# Reshaping a minibinder for PurS

The starting design is a 63-residue minibinder that lays two helices against PurS, a phosphoribosylformylglycinamidine synthase subunit from candidate division Zixibacteria.

Target: MLKKAKPKTDKQIQAVVYVSLKEGVLDPQGITVKRALDDLGYRGVKDVRSGRFFQITLEGNSSRNSQTLMAEIANKLLANPVIERFEVKAAK

Starting design: MSEKEKLIEKYLDEFAEDSEKFAREYLAKIPSPEERRRARERLKRKIERDRRSLEYILRRLLQ

The binder's Tyr11, Phe15, Leu54 and Leu61 line the target helix spanning Pro28 to Leu40, while its Phe22 and Tyr26 cover neighboring loops. All structures and outcomes here are computed, and none is confirmed by experiment. Each design alters the working design, the best so far, and is compared with it.

## Leu58→Met, Leu61→Arg

Q: In binder helix 2, Leu58 grazes target Ala36, and Leu61 rests on target Ala36, Leu37 and Leu40. True or false: these changes would boost predicted affinity.

A: False; predicted affinity goes down. No reliable pose emerges, possibly because charged arginine suits this nonpolar patch poorly.

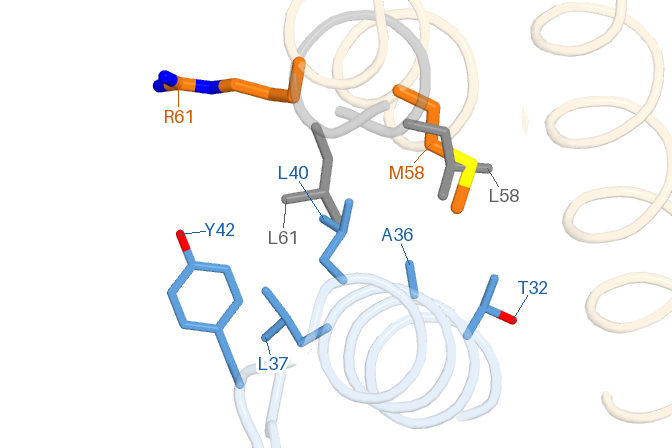
Leu61→Arg and Leu58→Met near target Ala36, Leu37 and Leu40, with old side chains gray, new ones orange and target residues blue. Each close-up shows one of several predicted models, with close polar atoms joined by dashes; the text follows the consensus of the predictions, so the two can differ.

## Lys10→Val, Leu54→Glu, Leu61→Phe

Q: Lys10 in helix 1 has no steady partner; in helix 2, Leu54 meets target Gln29 and Thr32, and Leu61 the nonpolar patch. Are these changes harmful or helpful?

A: Harmful, by prediction. The binder's placement becomes uncertain. Burying glutamate's charge or fitting a rigid ring could be costly.

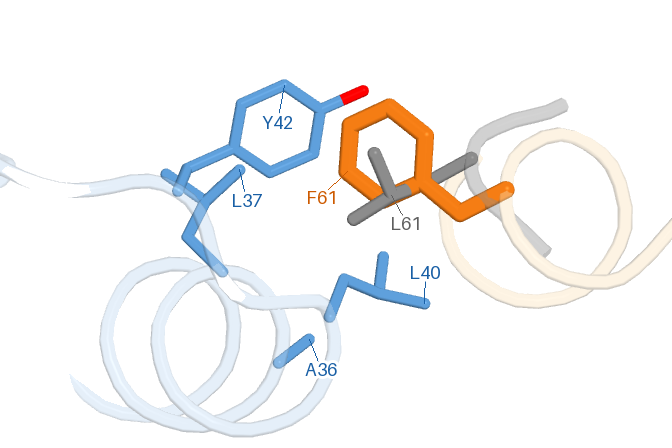
Leu61→Phe beside target Ala36, Leu37 and Leu40.

## Glu14→Asp, Asp18→Asn

Q: In helix 1, Glu14 forms a salt bridge with target Arg35, and Asp18 touches target Pro28. Might this variant bind more poorly?

A: Yes, poorer binding is expected. No dependable pose shows why, though the shorter aspartate may struggle to reach the arginine.

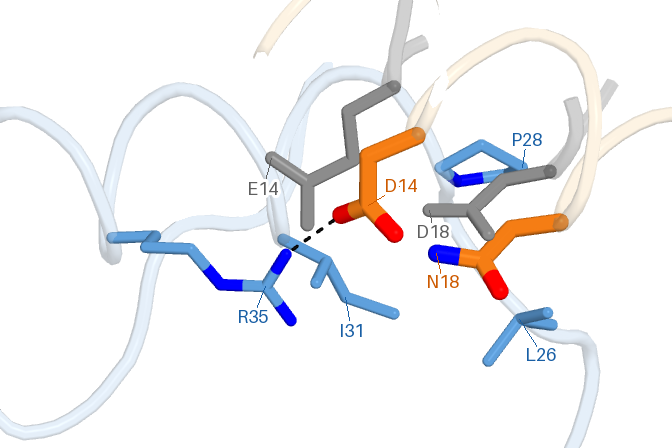
Asp18→Asn and Glu14→Asp near target Pro28 and Arg35.

## Leu54→Met, Leu61→Gln

Q: Leu54 lies against target Gln29 and Thr32, and Leu61 against target Ala36, Leu37 and Leu40. True or false: these replacements would raise predicted affinity.

A: False; computed affinity falls. The complex is poorly defined, perhaps because polar glutamine covers nonpolar surface less well.

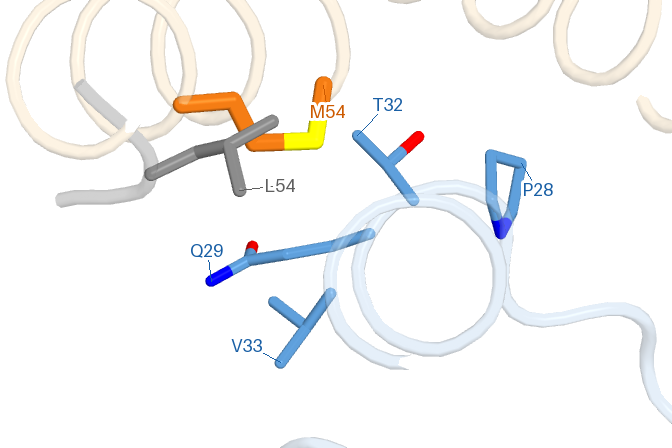
Leu54→Met beside target Gln29 and Thr32.

## Arg42→Thr, Leu54→Trp

Q: In helix 2, Arg42 brushes target Asn80, and Leu54 contacts target Gln29 and Thr32. Does this pair harm or help the complex?

A: It is predicted to harm it. The pose is unsettled; tryptophan may be too bulky against the target helix.

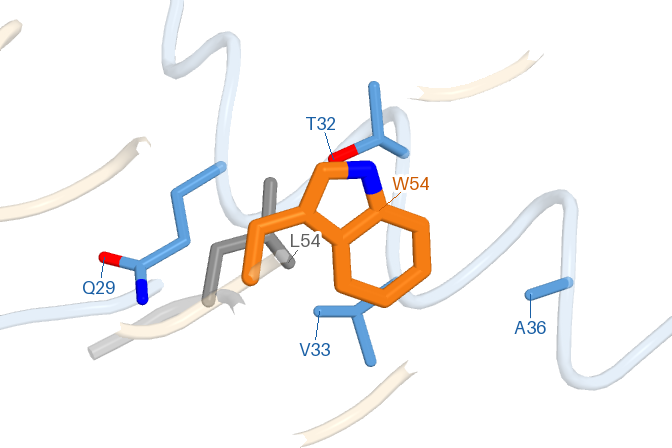
Leu54→Trp near target Gln29, Thr32 and Val33.

## Tyr11→His, Phe22→Tyr

Q: In helix 1, Tyr11 covers target Thr32 and Ala36 and hydrogen-bonds to target Asp39. Phe22 meets target Val25, Leu26 and Ile83. Might binding suffer?

A: Yes, it should weaken. No clear arrangement emerges. Histidine may lack tyrosine's reach, or the hydroxyl added at 22 may disfavor nonpolar neighbors.

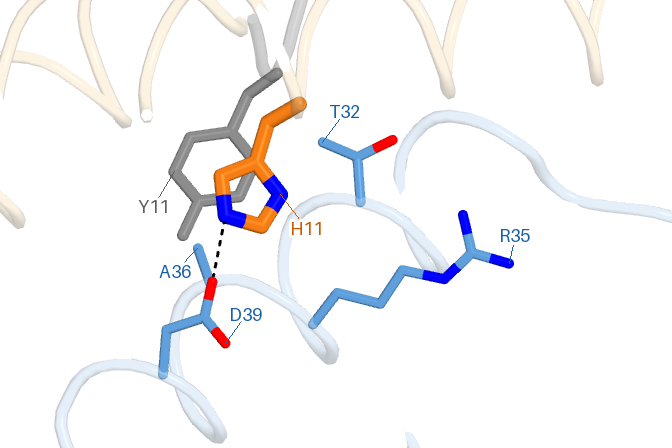
Tyr11→His near target Thr32, Ala36 and Asp39.

## Asp18→Gly, Lys46→Gln

Q: Asp18 touches target Pro28, while Lys46 in helix 2 just reaches target Glu84. True or false: these changes would improve predicted affinity.

A: False; modelled affinity drops, so the starting design remains the working design. Placement is unreliable, and glycine may loosen helix 1.

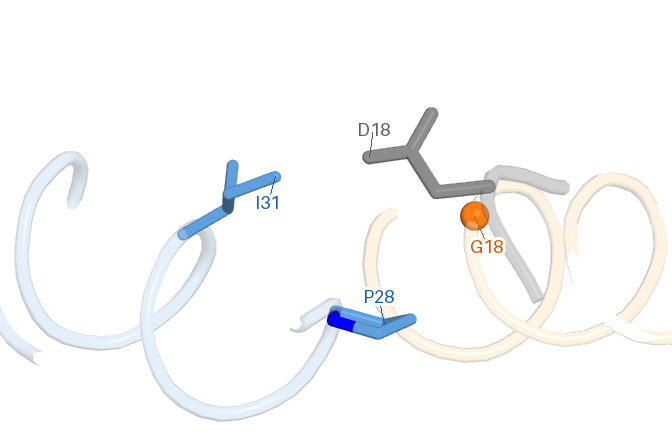
Asp18→Gly beside target Pro28 and Ile31.

## Phe22→Met, Arg42→Gln

Q: Phe22 sits on target Val25, Leu26 and Ile83, and Arg42 skims target Asn80. Are these changes harmful or helpful?

A: Helpful, by prediction, and both are kept. Met22 lies against target Leu26 and Pro28, and Gln42 hydrogen-bonds to target Asn80. Either methionine's flexibility or the new bond could be responsible.

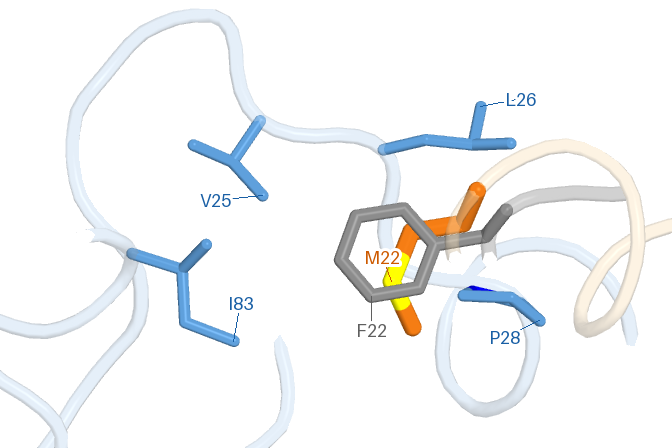
Phe22→Met among target Val25, Leu26, Pro28 and Ile83.

## Asp50→Tyr, Leu61→Trp

Q: Asp50 in helix 2 meets target Gln29 through packing and a backbone hydrogen bond. Leu61 touches target Leu37 and Leu40. Might this variant bind more poorly?

A: Yes, far poorer binding is expected. There is no trustworthy pose; two large rings may crowd the target helix.

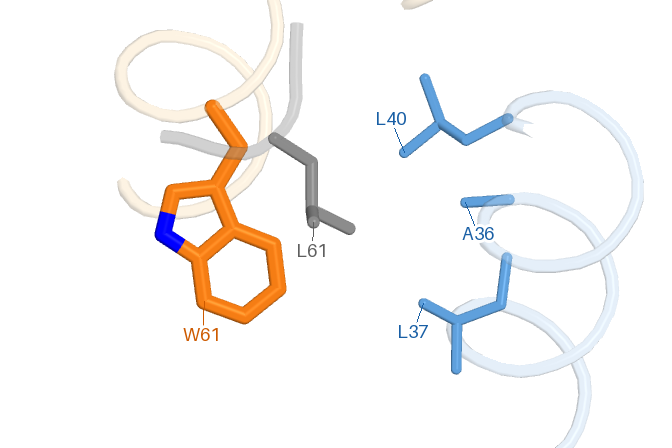
Leu61→Trp beside target Ala36, Leu37 and Leu40.

## Lys4→Phe, Lys10→Gly, Asp18→Leu

Q: Neither helix 1 lysine steadily contacts the target, while Asp18 meets target Pro28. True or false: this trio would boost predicted affinity.

A: True, predicted affinity rises, and all three carry forward. Leu18 spans target Pro28 and Ile31, and binder Ala39 gains target Val82. Phe4 and Gly10 make no steady contact, so nonpolar packing at 18 is a plausible but unisolated cause.

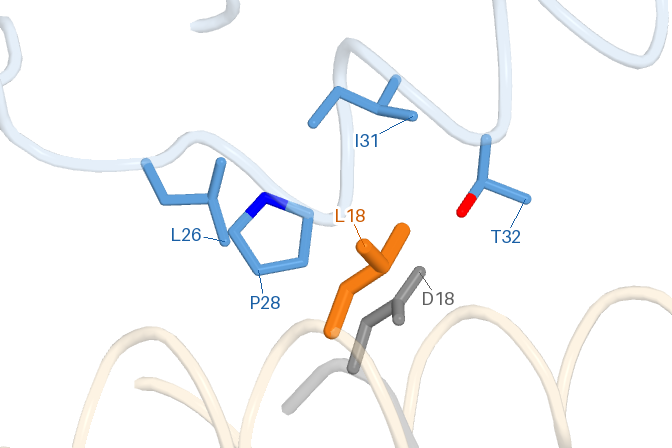
Asp18→Leu near target Pro28 and Ile31.

## Tyr26→Glu, Lys46→Trp

Q: Tyr26 in helix 1 covers target Val25, Val82 and Ile83, hydrogen-bonding to that Val82's backbone. Lys46 touches target Ile83 and salt-bridges target Glu84. Is replacing both harmful or helpful?

A: Helpful, as modelled; both join the working design. Glu26 retains target Val25 and Ile83. Trp46 spreads over target Leu21, Asn80, Ile83 and Glu84, hydrogen-bonding to the last. Its broad ring may more than repay the lost salt bridge.

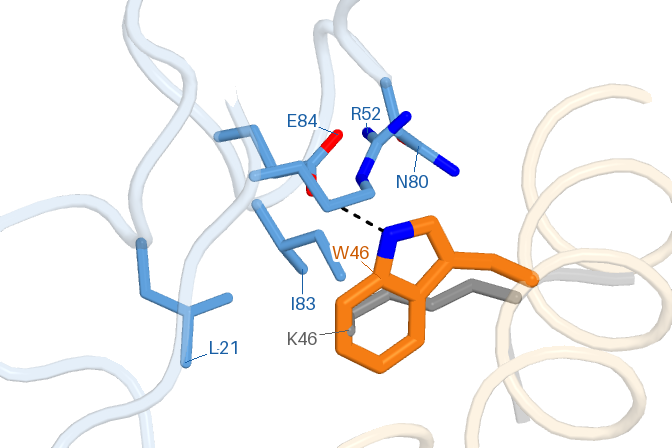
Lys46→Trp among target Leu21, Asn80, Ile83 and Glu84.

## Met22→Phe, Trp46→Lys

Q: Met22 now contacts target Val25, Leu26 and Ile83, and Trp46 covers target Leu21, Asn80, Ile83 and Glu84. Might restoring the original residues weaken binding?

A: Yes, much weaker binding is expected. Phe22 keeps methionine's partners, but Lys46 holds only target Ile83. That suggests losing tryptophan is costly, though the two changes are not separated.

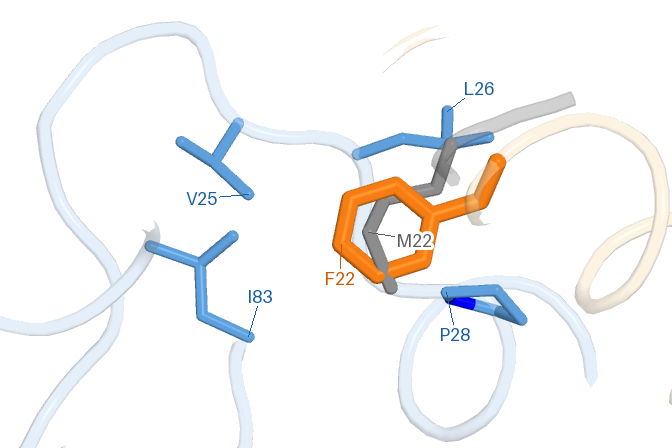
Met22→Phe near target Val25, Leu26 and Ile83.

## Glu9→Gln, Gln63→Ser

Q: Glu9 in helix 1 and Gln63 at the binder's tail lack steady target contacts. True or false: changing them would raise predicted affinity.

A: False; predicted affinity stays about level, and neither is kept. The replacements also stay off the target, which probably explains it.

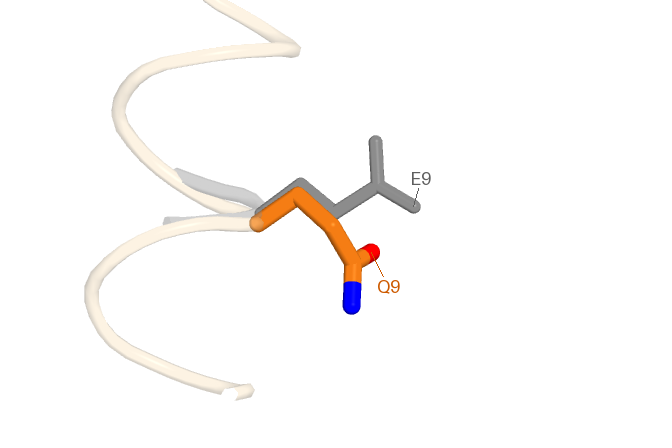
Glu9→Gln, with no target residue close enough to draw.

## Glu14→Val, Ser19→Leu

Q: In helix 1, Glu14 pairs with target Arg35, and Ser19 abuts target Pro28. Are these changes harmful or helpful?

A: Very harmful, by prediction. Val14 loses the salt bridge, Leu19 still meets target Pro28, and binder Trp46 loses target Leu21. Leucine's bulk may shift the binder, or valine may weaken its helix.

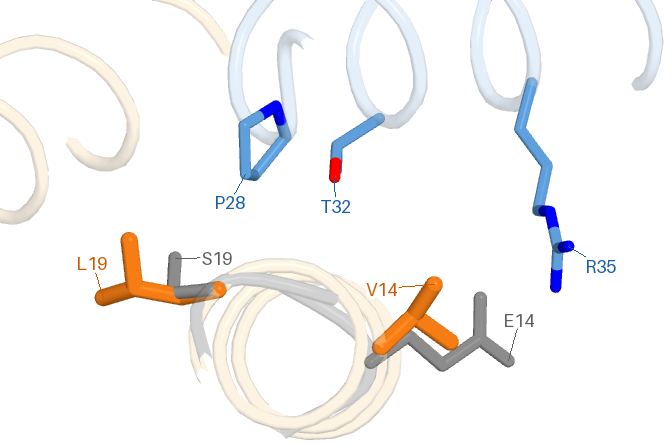
Ser19→Leu and Glu14→Val near target Pro28, Thr32 and Arg35.

## Gln42→Ala, Leu61→Met

Q: Gln42 now only grazes target Asn80 and Pro81, while Leu61 rests on target Leu37 and Leu40. Might this variant bind more poorly?

A: No; predicted binding is similar, and the working design stands. Ala42 brushes target Asn80, and Met61 adds target Ala36. Flexible, nonpolar methionine seems an adequate substitute for leucine.

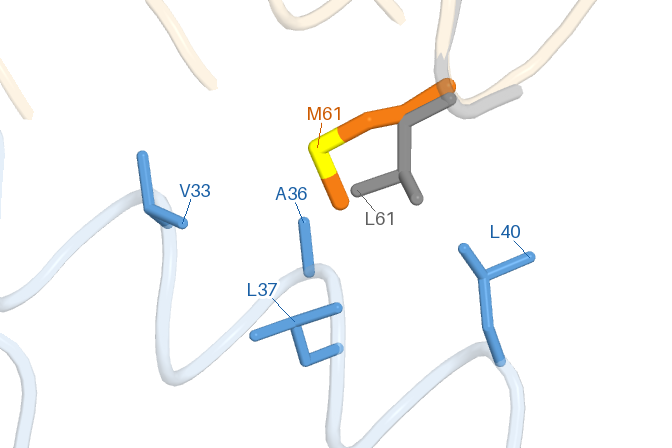
Leu61→Met beside target Ala36, Leu37 and Leu40.

## Glu14→Ala, Leu61→Met

Q: Glu14 salt-bridges target Arg35, and Leu61 contacts target Leu37 and Leu40. True or false: this pair would boost predicted affinity.

A: False; computed affinity holds roughly steady, and neither is adopted. Met61 again adds target Ala36, while Ala14 scarcely reaches the arginine, suggesting the salt bridge is dispensable.

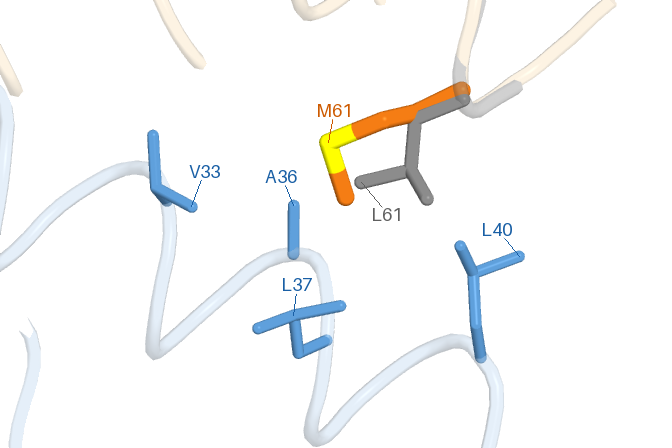
Leu61→Met near target Val33, Ala36, Leu37 and Leu40.

## Glu14→Tyr, Ile30→Val

Q: Glu14 pairs with target Arg35, and Ile30 in the binder's loop touches target Val82. Are these changes harmful or helpful?

A: Neither; the prediction is roughly neutral, and both are set aside. Tyr14 lies along target Ile31, Thr32 and Arg35, while Val30 loses steady contact. Gains and losses may cancel.

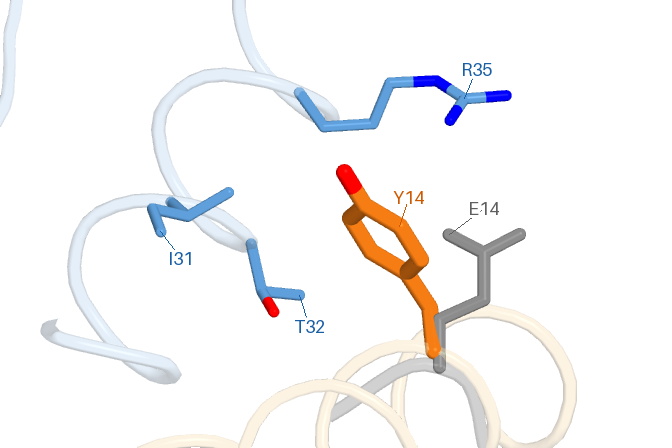
Glu14→Tyr beside target Ile31, Thr32 and Arg35.

## Gln42→Leu, Leu43→Phe, Leu54→Lys

Q: In helix 2, Gln42 skims target Asn80 and Pro81, Leu43 meets target Ile83, and Leu54 meets target Gln29 and Thr32. Might binding suffer?

A: Yes, far weaker binding is predicted. No convincing pose remains. Crowding at 43 or a buried charge at 54 could contribute.

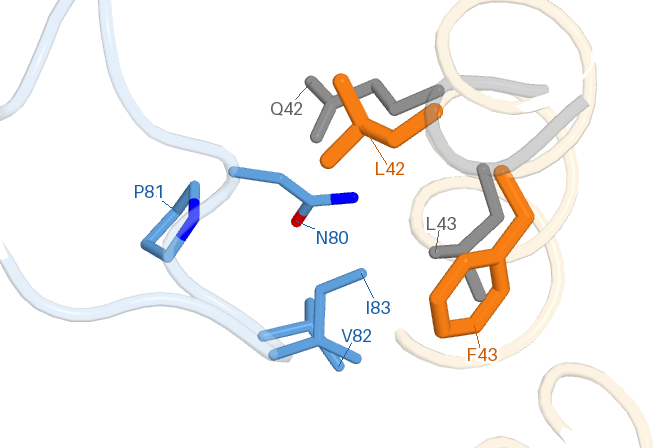
Leu43→Phe and Gln42→Leu near target Asn80, Pro81, Val82 and Ile83.

## Leu18→Ile, Ser19→Ala

Q: Leu18 touches target Leu26, Pro28 and Ile31, and Ser19 adjoins the same proline. True or false: these changes would improve predicted affinity.

A: True, predicted affinity goes up, and both are kept. Ile18 contacts target Pro28 and Ile31. Binder Ala19 and Trp46 also meet that proline, and binder Ser53 hydrogen-bonds to target Gln29. Small, helix-favoring alanine may allow closer seating, though isoleucine's shape could matter too.

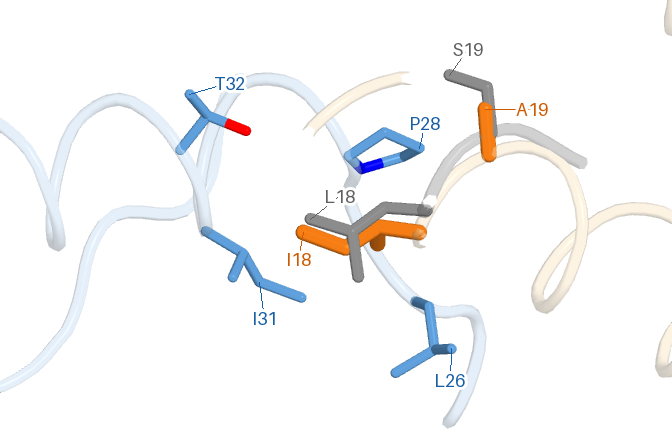
Leu18→Ile and Ser19→Ala near target Leu26, Pro28 and Ile31.

## The resulting design

This last design is the best overall, predicted to bind far better than the start. It carries Lys4→Phe, Lys10→Gly, Asp18→Ile, Ser19→Ala, Phe22→Met, Tyr26→Glu, Arg42→Gln and Lys46→Trp.

Final sequence: MSEFEKLIEGYLDEFAEIAEKMAREELAKIPSPEERRRAREQLKRWIERDRRSLEYILRRLLQ

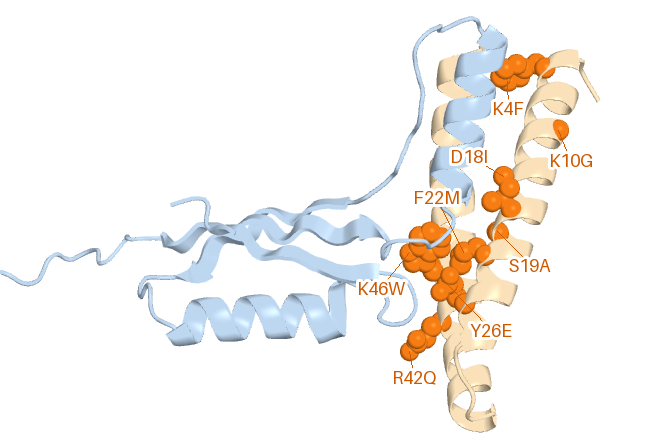
The final complex, with the target pale blue, the binder pale orange and side chains that differ from the start as orange spheres.

## What PurS wants from a binder

Because changes came in groups, preferences at single positions are inferences. Around target Pro28 and the neighboring loops, the predictions favor nonpolar coverage: isoleucine or leucine at binder position 18, a small residue at 19, methionine at 22 and tryptophan at 46.

Along the target helix, they favor keeping binder Tyr11 for packing and hydrogen bonding, Asp50 and Ser53 as polar partners for target Gln29, leucine at 54, and leucine or methionine at 61. Binder position 14 appears to tolerate alanine or tyrosine, and 42 alanine.

The predictions disfavor designs with charged or aromatic residues at binder positions 54 and 61, glutamine at 61, or extra bulk at 19, 43 and 50.